Interviewer: What surface does this minibinder cover?

Designer: A largely hydrophobic face of quercetin 2,3-dioxygenase from Thermaceae, formed by beta strands with a helix and loops alongside. All structures and binding effects here are computed, not measured.

Interviewer: The target sequence is: MGAYTRAMNVFPEWFKAFRHVTLWPGMDMPVLSGQGGQIGFGHVSEDTEVPEHAHSGQWGVVLEGRVEFVIGGERRVYTKGDYYHIPAGVPHSARLAAGTAFIDVWEGRRFSEESMK

The starting binder, 92 residues long, is: MSEEEELRRLQERAKRIMKRLFREAFPDVDPEIYEGFLDKLFYVFSSPEFIPFFIRIMRIFVEFAEETPGVRLSEEERREFEEIMRRLRELA

What does F26->L do, in the loop after the binder's first helix?

Designer: Computed binding goes down. F26 rests against the target's W14, and leucine may be a poor substitute for that contact between rings. The variant has no reliable pose, so its contacts are unknown.

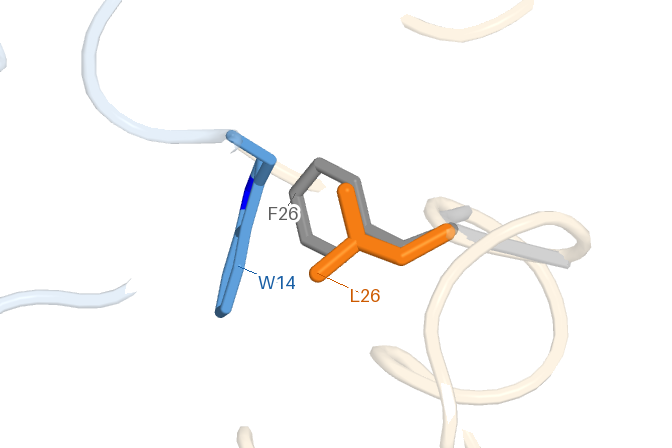
F26->L by target W14, overlaid on the earlier pose, with the old side chain gray, the new one orange and target residues blue. Dashes in these pictures mark polar contacts in a single prediction; the discussion ignores those that don't recur across predictions.

Interviewer: And I60->H, in the third helix?

Designer: It is predicted to diminish binding. I60 lies across the target's L32, G37, Q38 and I39. The variant cannot be placed with confidence, but a polar ring probably suits that leucine and isoleucine surface poorly.

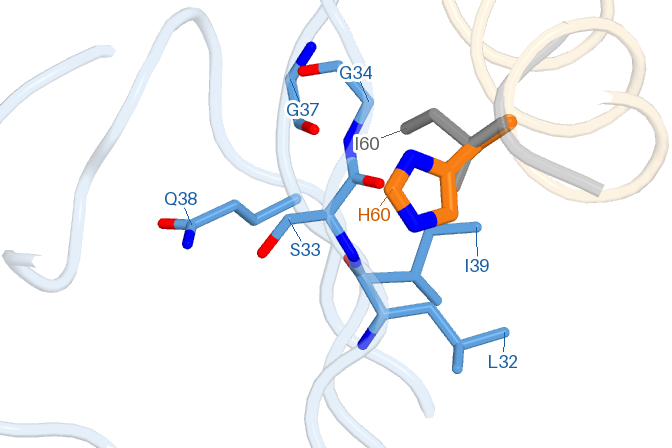
I60->H overlaid on the earlier pose, near target L32, G37, Q38 and I39.

Interviewer: What about F26->Y, which keeps the ring?

Designer: That is also inferior by the score, with no dependable pose. Tyrosine adds only a hydroxyl, so the spot beside the target's W14 may lack room or a partner for it. The starting sequence remains the working design.

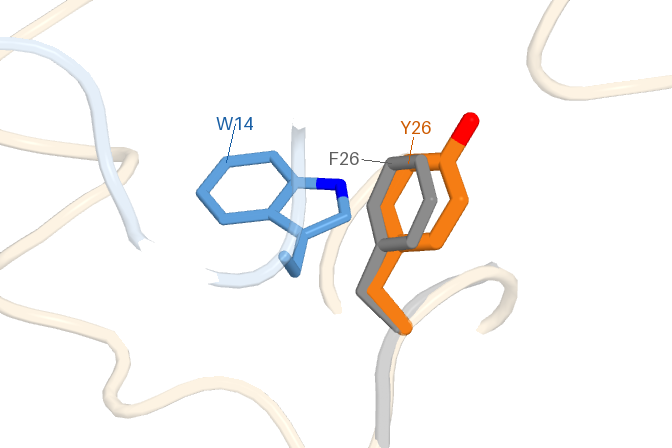
F26->Y overlaid on the earlier pose, next to target W14.

Interviewer: How does F61->L fare, in the third helix?

Designer: Predicted affinity is higher, and this becomes the working design. F61 touches the target's L32, I39 and F41, whereas leucine keeps only I39. Meanwhile, binder F22 gains contact with target W14, and binder E63 with target Q35. The smaller side chain may let the rest of the binder settle more comfortably.

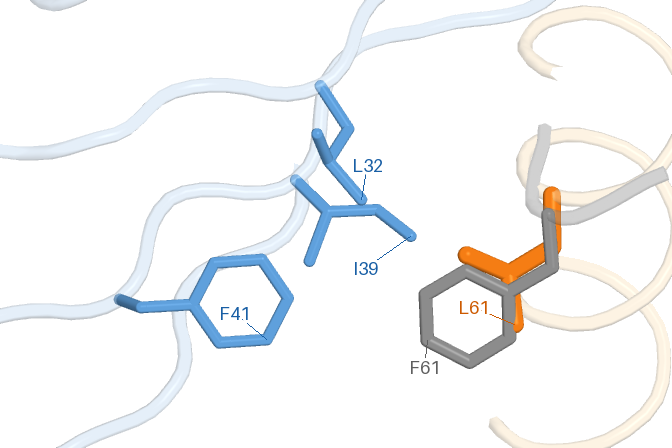
F61->L with target L32, I39 and F41.

Interviewer: And F64->H, a turn further along?

Designer: Computed binding goes down sharply. F64 covers the target's L32, and the histidine variant has no trustworthy pose. Histidine is a ring too, but smaller and more polar, so it likely makes a poor partner for leucine.

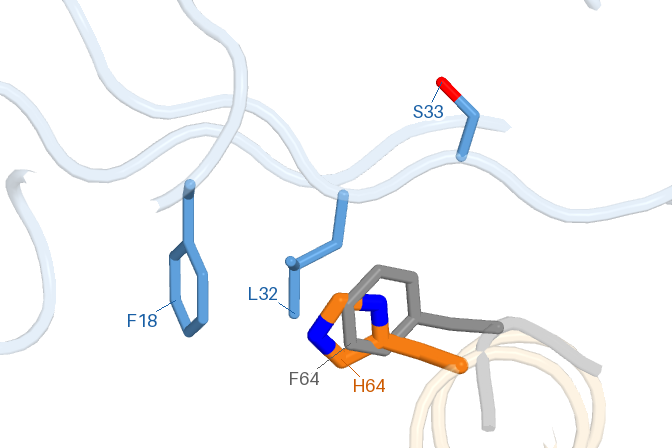
F64->H near target F18, L32 and S33.

Interviewer: What happens with R56->N, in the same helix?

Designer: It is computed to be unfavorable. R56 forms a salt bridge with the target's E107 and a hydrogen bond to the backbone of its G36. Asparagine only grazes G36, and the binder shifts. A short, neutral side chain presumably cannot replace arginine's reach and charge.

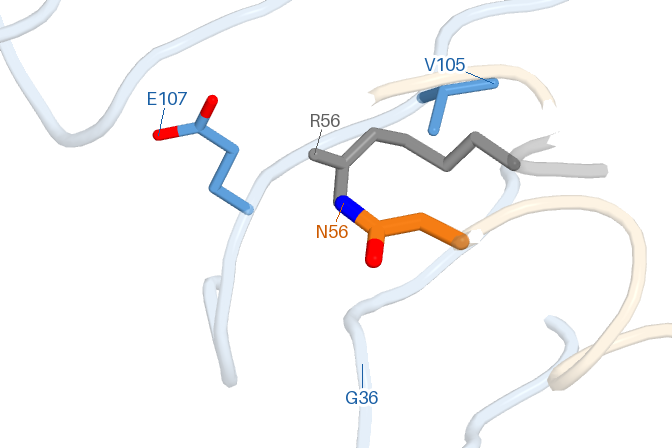
R56->N with target G36, V105 and E107.

Interviewer: Suppose E49->P, F64->E and E67->G come together?

Designer: Predicted affinity is much lower, and no pose is convincing. In the working design, these third-helix residues respectively meet the target's Y83, cover its L32 and brush its S33. A charge beside L32 could be costly, and proline and glycine can destabilize helices, but no single mutation can be blamed.

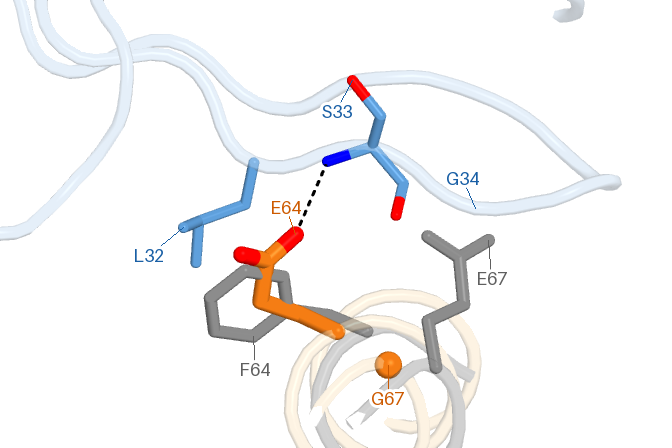
F64->E and E67->G near target L32, S33 and G34.

Interviewer: What does I57->F do, midway along that helix?

Designer: It is predicted to boost binding greatly, and it joins L61 in the working design. Isoleucine reaches the target's I39 and V105; phenylalanine keeps both and adds F41 and I103. Binder F53 also gains the target's V61 and I103. The ring seems to fill hydrophobic space over the strands, outweighing the loss of binder R56's salt bridge and binder F37's contact with target W14.

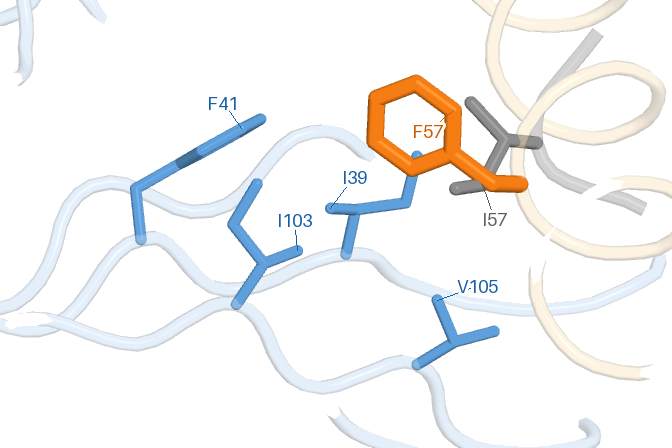
I57->F among target I39, F41, I103 and V105.

Interviewer: And F57->L at that same position?

Designer: The variant is far inferior by the score. Leucine holds the target's I39 but gives up F41, I103 and V105. Being hydrophobic is apparently not enough without the ring's size and shape.

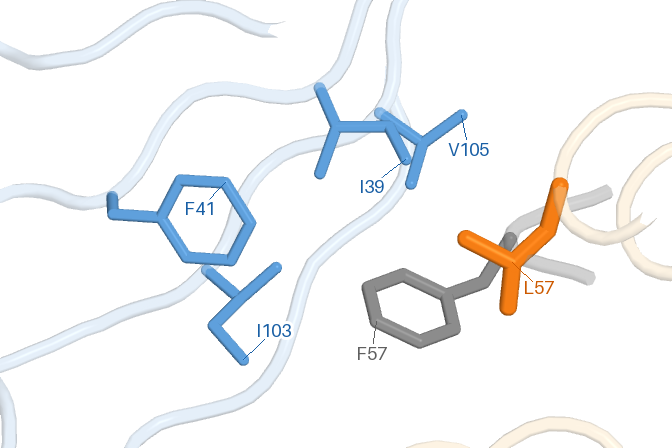
F57->L with target I39, F41, I103 and V105.

Interviewer: Moving to the second helix, what about F37->M?

Designer: Computed binding goes down a long way. F37 nestles against the target's F11, P12 and F15. Methionine loses F15, and binder F26 and F53 lose contacts too, although others form elsewhere. A flexible chain probably fits this aromatic cluster less snugly than a flat ring.

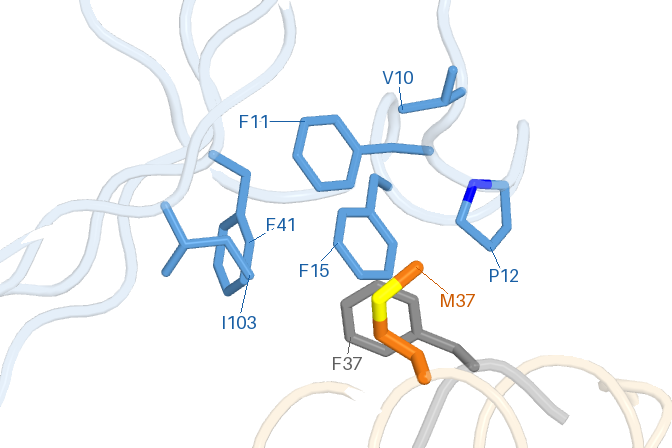
F37->M near target F11, P12, F15, F41 and I103.

Interviewer: How about F53->L, in the third helix?

Designer: It is computed to be strongly unfavorable. F53 spans the target's W59, G60, V61, Y83, I103 and V105, and leucine no longer reaches V61 or I103. Binder V44 picks up target V61 and L63, but that seems not to make up for a ring bridging several strands.

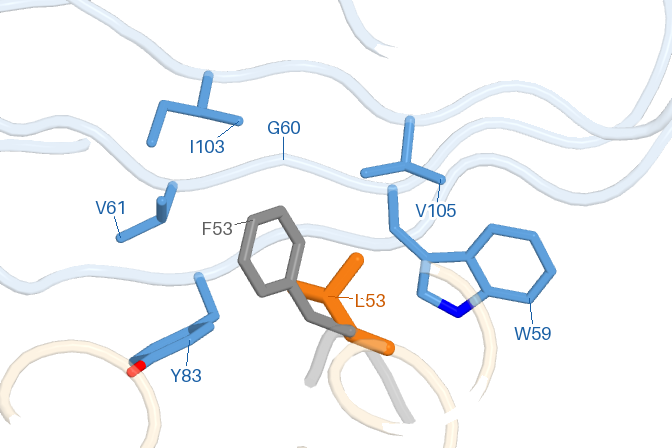
F53->L among target W59, G60, V61, Y83, I103 and V105.

Interviewer: What comes of combining F37->K, L41->P and F57->M?

Designer: Predicted affinity is lower. Lysine makes no lasting contact in place of F37's aromatic packing. L41, in the second helix, leans on the target's I103, while proline only skims its I103 and L63. Of F57's target partners, methionine keeps just I39. Any of these could contribute, and the contacts don't explain why the drop is smaller than for F37->M alone.

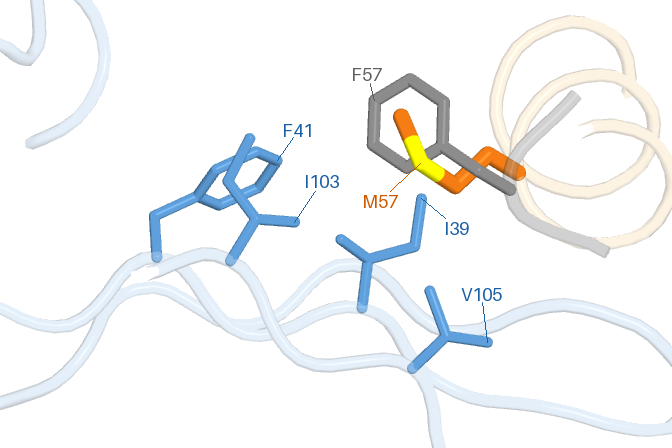
F57->M with target I39, F41, I103 and V105.

Interviewer: And I33->D with F57->V and I60->T?

Designer: Together they are predicted to diminish binding severely. Position 33, in the second helix, keeps the target's W14 but loses its P12. Valine at 57 reaches only target V105, and threonine at 60 keeps target Q38 and I39 but loses G37. Reduced hydrophobic coverage is a plausible cause, though each mutation's share is unknown.

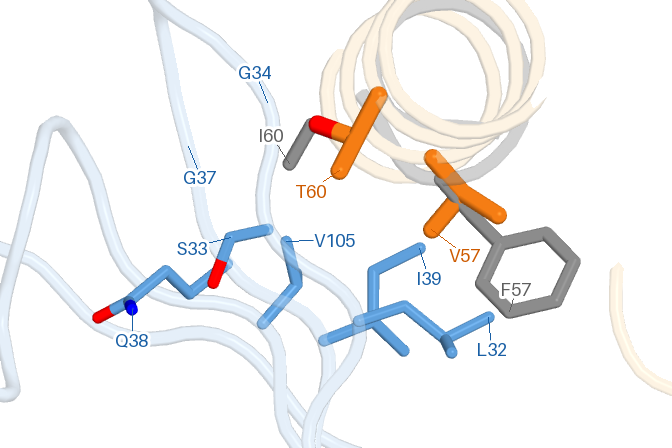
I60->T and F57->V near target G37, Q38, I39 and V105.

Interviewer: What does F50->Y do, early in the third helix?

Designer: Computed binding goes down steeply. Both rings sit against the target's Y83, and tyrosine even adds a hydrogen bond to the backbone of its G81. The contacts don't account for the drop, a reminder that an extra hydrogen bond need not be a net gain.

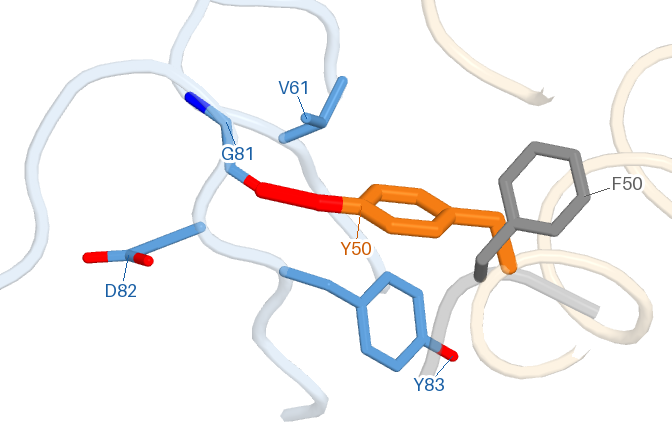
F50->Y with target V61, G81, D82 and Y83.

Interviewer: What about E3->K, F50->A and E67->Q together?

Designer: That variant is superior by the score, and all three mutations enter the working design. Alanine still touches the target's Y83. Glutamine hydrogen bonds to the backbone of target S33, where glutamate has no stable contact, and binder V44 gains target L63. Position 3, in the first helix, has no persistent contact either way. The new bond may help, but the effects cannot be separated.

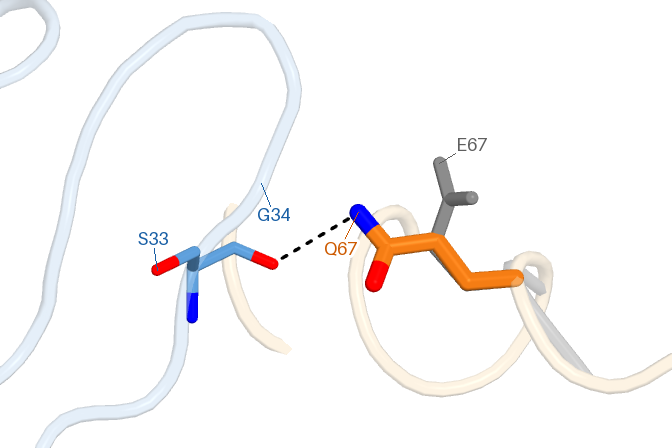
E67->Q beside target S33 and G34.

Interviewer: How does F26->L behave in this background?

Designer: Predicted affinity is again lower. F26 here touches the target's W14 and F18. Leucine keeps only W14, and binder F22 loses its own contact with that tryptophan. This suggests the ring helps seat the binder against the target's helix.

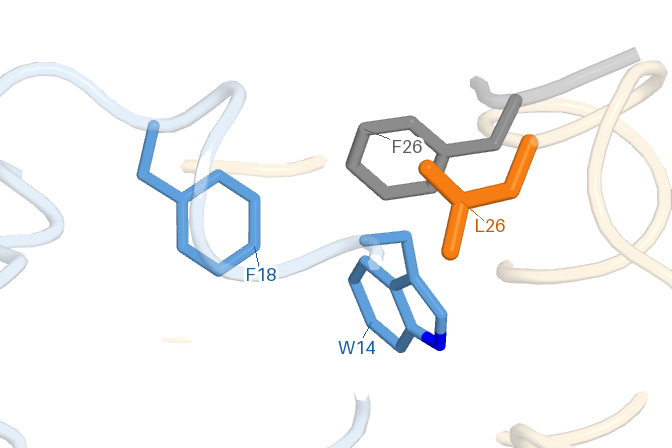
F26->L with target W14 and F18.

Interviewer: And the charge reversal R56->E?

Designer: It is computed to be highly unfavorable. R56 now lies against the target's W59, while glutamate scarcely reaches W59 or V105. Binder I33 and F37 also lose target P12 and F11, respectively. Arginine generally pairs well with tryptophan, and a negative charge may be unwelcome near the target's E107.

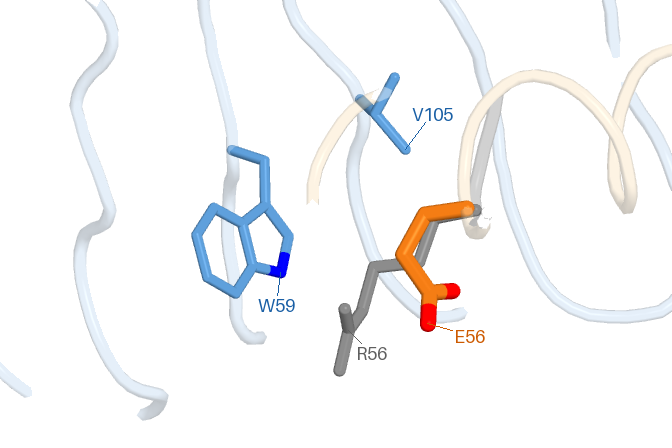
R56->E next to target W59 and V105.

Interviewer: Where does that leave the design?

Designer: The best overall carries E3->K, F50->A, I57->F, F61->L and E67->Q. Its predicted affinity is much higher than the starting binder's, and its interface is modelled with confidence.

Its sequence is: MSKEEELRRLQERAKRIMKRLFREAFPDVDPEIYEGFLDKLFYVFSSPEAIPFFIRFMRILVEFAEQTPGVRLSEEERREFEEIMRRLRELA

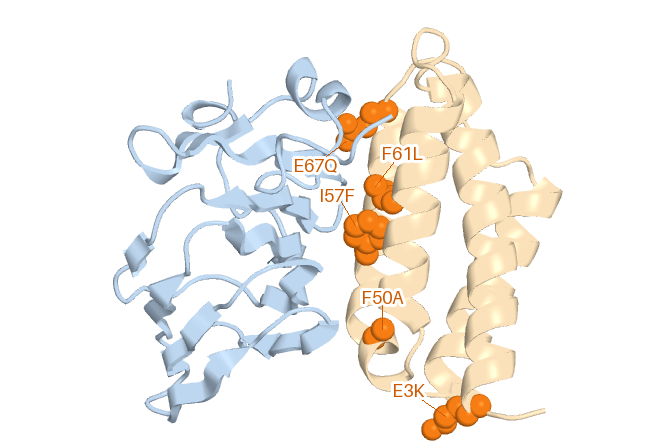
The final complex, with the target pale blue, the binder pale orange and side chains that differ from the start as orange spheres.

Interviewer: So what does this target want from a binder?

Designer: The predictions favor phenylalanines at binder positions 53 and 57, spread over the target's strands around I103 and V105, and at 26 and 37, against its aromatic patch of F11, W14, F15 and F18. They favor hydrophobic I60 and F64 over the target's I39 and L32, leucine over phenylalanine at 61, and arginine at 56. At the rim, binder E63 and Q67 hydrogen bond to the target's backbone and alanine is accommodated at 50, though none of these has been assessed alone.

They argue against trading those four central rings for aliphatic side chains, placing polar residues at 60 or 64, using asparagine or glutamate at 56, and adding a tyrosine hydroxyl at 26 or 50.